The target is a VOC family protein from Pseudomonadota: MTPVNALSHVSVGTNDFPSAKRFYDAVLGALEIRCVMEFDEGAGYGREFPEFWVQLPFDGAAANPGNGVHVCFNALSQAQVNAFHKTAIEMGAEDEGKPGFRTEYTENYYAAFVRDLDGHKIEAMCFVKKG

The starting binder is a nanobody (VHH): QVQLQESGGGLVQAGGSLRLSCAASEHNDNLLASGWFRQAPGKEREFVAAISQSSGKTYYADSVKGRFTISRDNAKRTQYLQMSSLKPEDTAVYYCAALVRLTESGSYSLYMYWGQGTQVTVSS

The site centres on target strand residues Cys35 to Phe39, Trp53 and Gln55, bordered by loop residues including Asp40, Glu48, Phe49, Pro50 and Phe58. The nanobody meets it with all three CDR loops and part of its framework. Residues are numbered sequentially along each chain, without an antibody numbering scheme. All structures and outcomes here come from comparing computed models, and none is measured. Each step makes its changes to the working design, the best binder so far.

Step 1. What happens when the nanobody's CDR3 receives Leu99Met and Gly106Asp?

Result: Predicted binding is reduced. Leu99 sits against the target's Phe39 and Trp53, while Gly106 only grazes target Phe58. The variant cannot be placed reliably, so its contacts are unknown. Flexible methionine may fit the aromatic pair less snugly, or aspartate may disturb the loop.

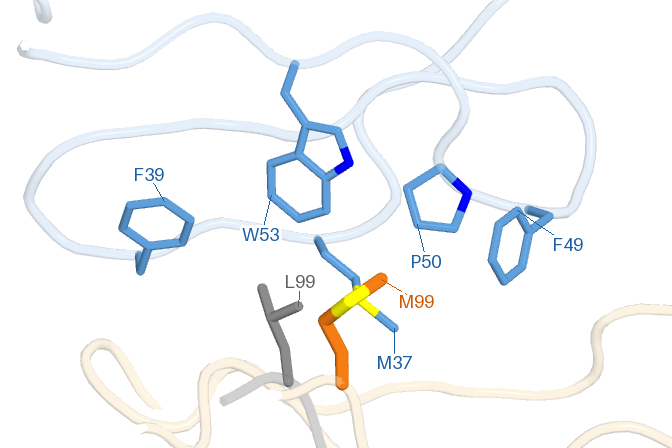
Leu99Met is shown near target Phe39 and Trp53, with the old side chain gray, the new one orange and target residues blue. These views use one predicted model apiece and draw its polar contacts as dashes; the text goes by what most predictions agree on, which may be fewer bonds.

Step 2. How does the binder fare with Lys57His in CDR2 and Leu99Phe in CDR3?

Result: It is a poorer predicted binder, with no dependable pose. Lys57 forms a salt bridge with target Glu38, which a mostly neutral histidine is unlikely to keep. Phenylalanine preserves the hydrophobic character of Leu99 but may be too bulky beside Phe39 and Trp53.

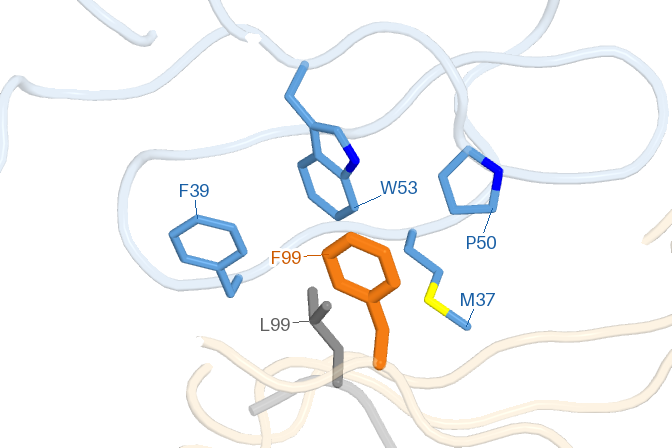
Leu99Phe is shown with target Met37, Phe39, Pro50 and Trp53.

Step 3. What is the effect of Ser55Lys in CDR2 with Leu99Glu and Thr103Met in CDR3?

Result: Predicted binding is greatly reduced, and the complex becomes uncertain. In the working design, Ser55 brushes target Asp40 and Thr103 rests on target Phe58. Glutamate at 99 would put a charge against the nonpolar faces of Phe39 and Trp53, a plausible cost, though the other changes may contribute.

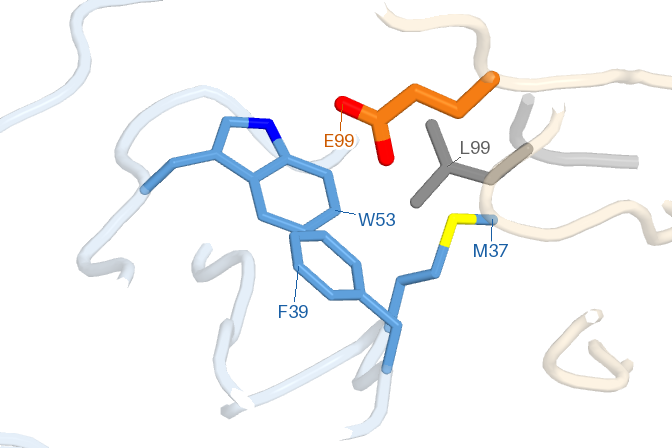
Leu99Glu is shown with target Met37, Phe39 and Trp53.

Step 4. What follows from Leu32Phe in CDR1 and Tyr59Pro in CDR2?

Result: The variant is predicted to bind far more weakly. Leu32 lies against target Phe39, while Tyr59 covers target Cys35 and Glu38 and hydrogen-bonds to the latter. No trustworthy pose remains to inspect, but proline lacks tyrosine's reach and hydroxyl, and it could distort the nanobody's strand.

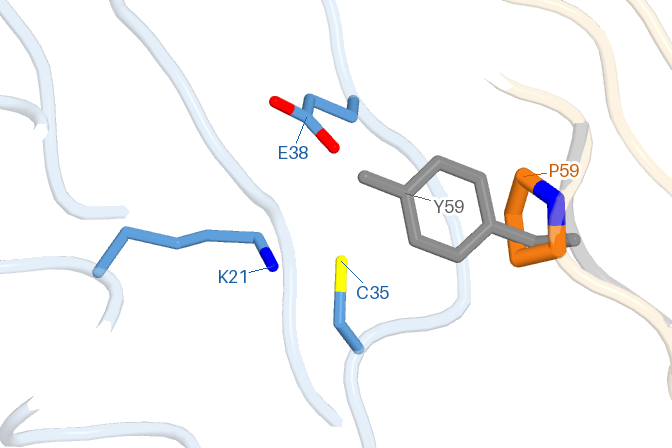
Tyr59Pro, laid onto the working design's pose, is shown with target Lys21, Cys35 and Glu38.

Step 5. How do Ser52Phe and Lys57Gln, both in CDR2, affect the interface?

Result: Predicted binding falls sharply, leaving no settled pose. Both original residues hold target Glu38: Ser52 by a hydrogen bond to its backbone, Lys57 by a salt bridge to its side chain. Phenylalanine lacks the hydroxyl and glutamine the charge, so both links are probably lost.

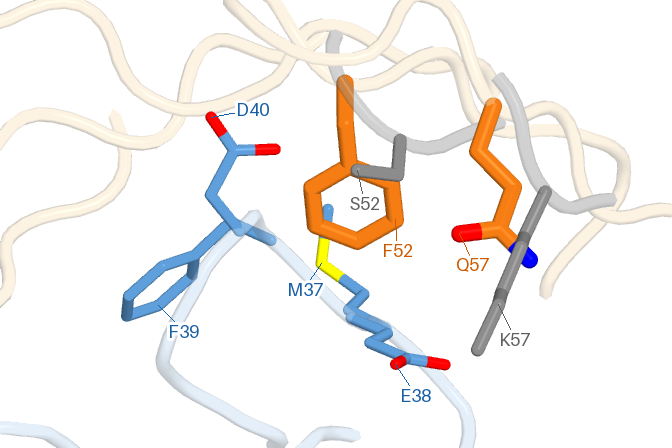
Ser52Phe and Lys57Gln are shown beside target Met37 to Asp40.

Step 6. What if CDR2 takes Ser52Arg and Ser55Thr?

Result: This is a much poorer predicted binder, and its placement is unclear. Arginine might seem suited to the acidic Glu38 and Asp40, but Ser52 bonds to the target's backbone, where a long side chain may have no room. Crowding would also fit step 5. Threonine at 55, by Asp40, is the milder change, though it is not tested alone.

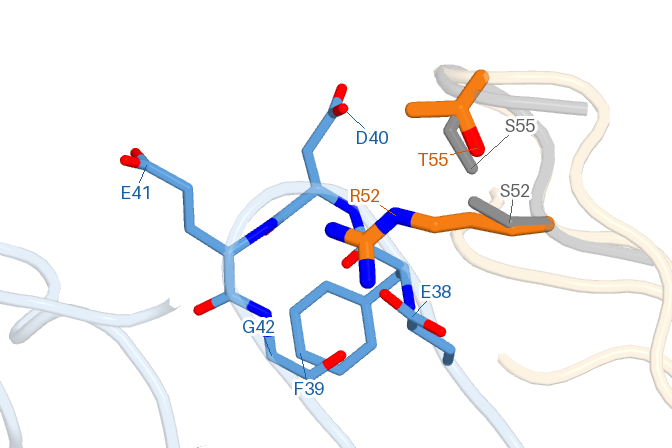
Ser52Arg and Ser55Thr, laid onto the working design's pose, are shown beside target Glu38 to Gly42.

Step 7. What comes of Leu32Phe in CDR1 with Ser54Ala and Tyr59Ser in CDR2?

Result: The variant is predicted to bind more weakly, without a reliable pose. Alanine cannot make Ser54's hydrogen bond to target Asp40, and serine is too short to cover Cys35 and Glu38 as Tyr59 does. Phenylalanine at 32 might also crowd Phe39. The starting sequence remains the working design.

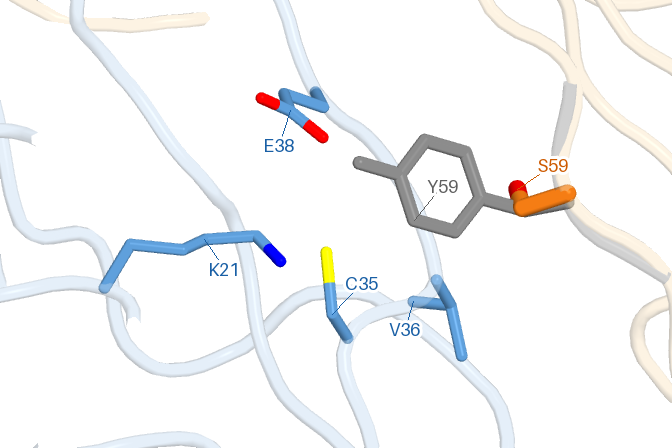
Tyr59Ser, laid onto the working design's pose, is shown with target Cys35, Val36 and Glu38.

Step 8. How does the design respond to Ala33Ser in CDR1 and Met112Phe in CDR3?

Result: Predicted binding is improved, and both changes are carried forward. Ser33 skims target Met37 and Glu38, as alanine did. Phe112 keeps methionine's contacts with target Met37 and Pro50 and adds Phe49, suggesting that a ring fills this hydrophobic patch better, although the pair is not separated.

Elsewhere, the binder's Tyr59 gains contact with Val36 and its Leu110 with Phe39. Framework Glu44 stops packing against target Glu48, while framework Glu46 comes near that like charge.

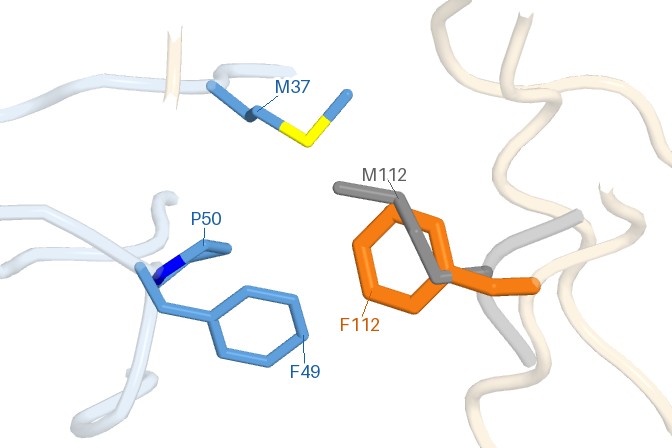
Met112Phe is shown with target Met37, Phe49 and Pro50.

Step 9. What do Glu104Asp and Ser105Val do in CDR3?

Result: The variant is a better predicted binder and becomes the working design. Neither position touches the target consistently, before or after, so contacts do not explain the gain. An effect on loop shape is possible.

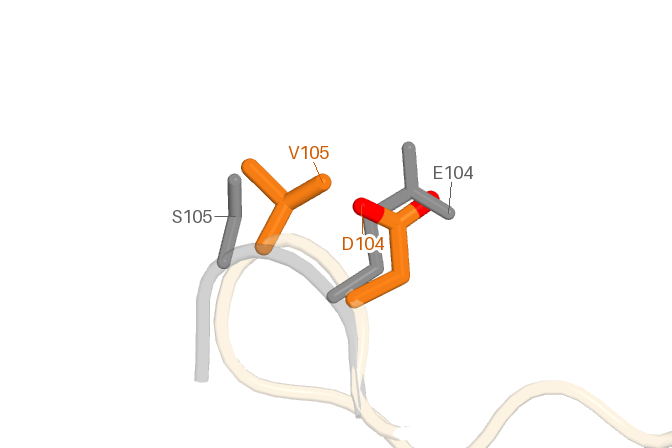
Glu104Asp and Ser105Val are shown, with no target residue close enough to draw.

Step 10. What happens with Leu32Ile and Ser33Ile in CDR1 and Tyr59His in CDR2?

Result: Predicted binding is reduced. Ile32 still meets target Phe39, and Ile33 now presses against Met37, Glu38 and Phe39. His59 keeps the hydrogen bond to Glu38 and adds one to the backbone of Cys35, but no longer packs against Glu38. Framework Phe37 also reaches target Met37.

However, Ser52 loses its bond to the Glu38 backbone, and Leu99 loses contact with Phe39. Added bulk at 33 may push the target strand away from these partners, so new contacts can come at the expense of existing ones.

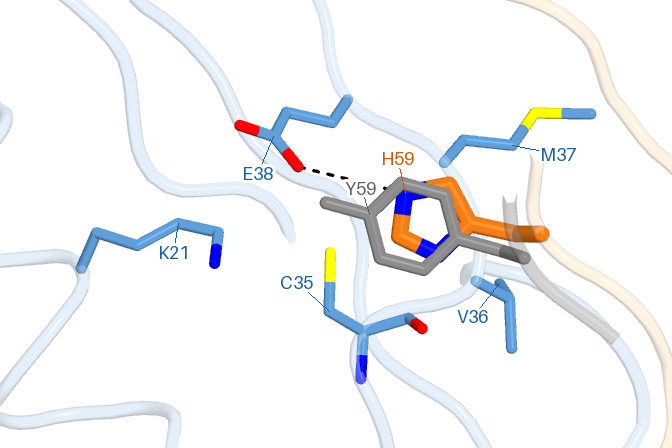
Tyr59His is shown with target Lys21 and Cys35 to Glu38.

Step 11. What is the outcome of Ser54Asn in CDR2 with Tyr108Phe and Ser109Gly in CDR3?

Result: The variant is predicted to bind more tightly, and all three changes are kept. Asn54 preserves the hydrogen bond to target Asp40 and adds packing against it, plausibly through its longer reach. Phe108 gives up tyrosine's contact with target Phe58, which the binder's Arg101 now meets. Position 109 makes no lasting contact either way. The gain could come from the asparagine, a rearranged CDR3 or both.

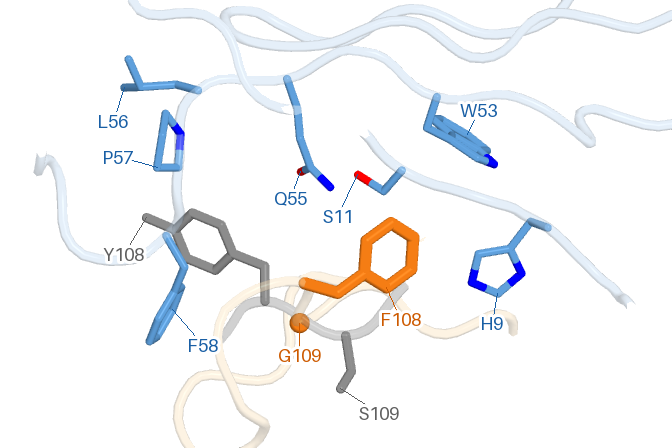
Tyr108Phe and Ser109Gly are shown with nearby target residues, including Trp53, Gln55 and Phe58.

Step 12. How do Ser34Thr in CDR1 and Tyr111Ala in CDR3 compare with the working design?

Result: Predicted binding is essentially unchanged, and neither change is kept. Ser34's faint contact with target Met37 disappears, and the binder's Lys57 is no longer near the like charge of target Lys21. Position 111 has no steady contact as either residue, which may be why removing its ring matters little.

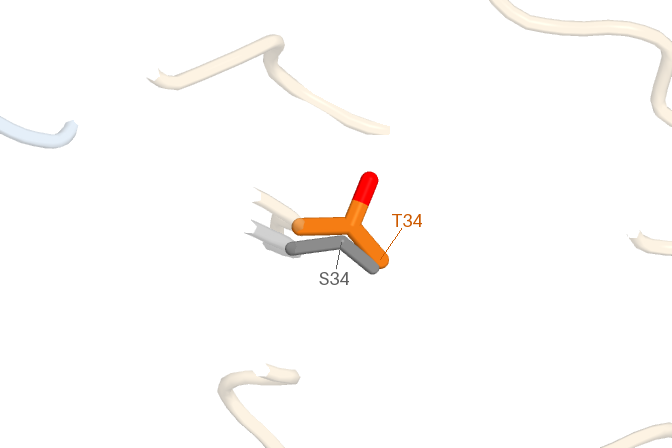
Ser34Thr is shown, with no target residue near enough to include.

Step 13. What results from Gln53Lys in CDR2 and Ser107Gly in CDR3?

Result: Predicted binding stays about level, so the working design stands. Neither original residue holds the target, nor does Lys53, while Gly107 lightly touches target Gln55 and Phe58. The backbone of Phe108 gains a hydrogen bond to Gln55, Arg101 leaves Phe58, and Lys57 parts from Lys21. These peripheral shifts may cancel out.

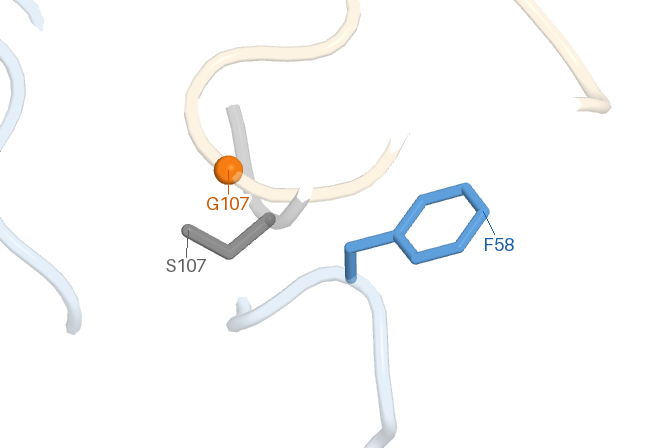
Ser107Gly is shown with target Phe58.

Step 14. What is the effect of Ser33Asn in CDR1 and Gly106Asn in CDR3?

Result: The variant is predicted to bind much more weakly. Where serine only skims the target, Asn33 lies against Met37 and hydrogen-bonds to the backbone of Glu38. Position 106 stays clear of the target. These contacts do not explain the loss. Position 33 may have little room, as step 10 suggests, or CDR3 may need glycine's flexibility.

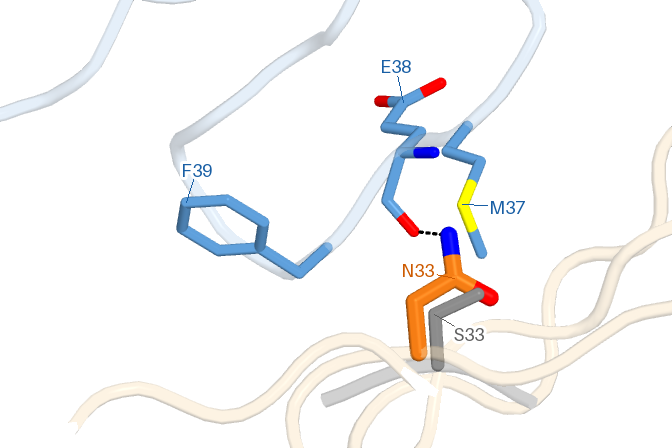
Ser33Asn is shown with target Met37, Glu38 and Phe39.

Step 15. How does the binder fare with Tyr59Asp in CDR2 and Leu99Ile in CDR3?

Result: Predicted binding is greatly reduced, and no convincing pose emerges. Aspartate would remove the ring covering target Cys35, Val36 and Glu38 and bring a negative charge toward Glu38. Isoleucine branches closer to the backbone than leucine and may fit Phe39 and Trp53 differently.

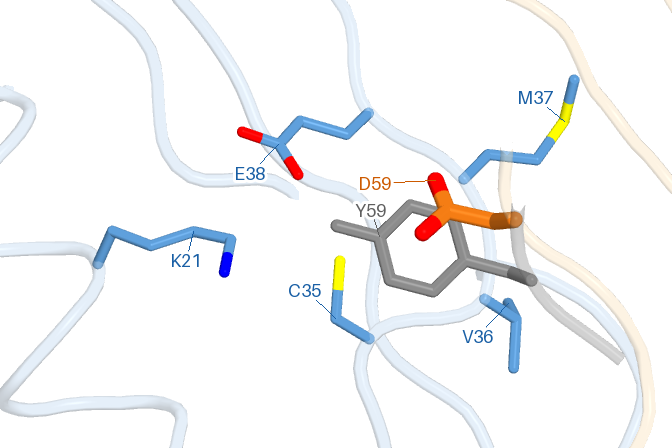
Tyr59Asp is shown with target Lys21 and Cys35 to Glu38.

The best design comes from step 11 and carries Ala33Ser, Ser54Asn, Glu104Asp, Ser105Val, Tyr108Phe, Ser109Gly and Met112Phe. It is a far better predicted binder than the start, with a moderately confident modelled interface.

Its sequence is: QVQLQESGGGLVQAGGSLRLSCAASEHNDNLLSSGWFRQAPGKEREFVAAISQNSGKTYYADSVKGRFTISRDNAKRTQYLQMSSLKPEDTAVYYCAALVRLTDVGSFGLYFYWGQGTQVTVSS

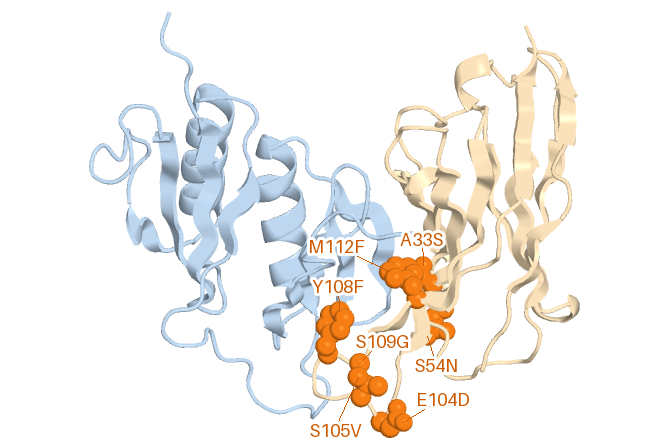
The whole final complex is shown with the target pale blue, the binder pale orange and the side chains that differ from the start as orange spheres.

The predictions favor a binder that covers this target's hydrophobic patch. Leucines at binder positions 32, 99 and 110 meet target Phe39, and the last two also meet Trp53. Phe112 spans target Met37, Phe49, Pro50 and Trp53, supported at Phe49 by framework Phe37 and Trp114.

Along the target's strand and adjoining loop, they favor well-placed polar groups: a small hydroxyl at binder position 52 for the Glu38 backbone, a positive charge at 57 for its side chain, tyrosine at 59 for Cys35, Val36 and Glu38, and a hydrogen-bond donor such as asparagine at 54 for Asp40.

They argue against enlarging binder positions 33 or 52, replacing Leu99, Tyr59 or Gly106, and placing acidic side chains against Glu38 or the aromatic patch. Positions 53, 107 and 111 appear tolerant. Because every step combines changes, each single-position preference remains an inference.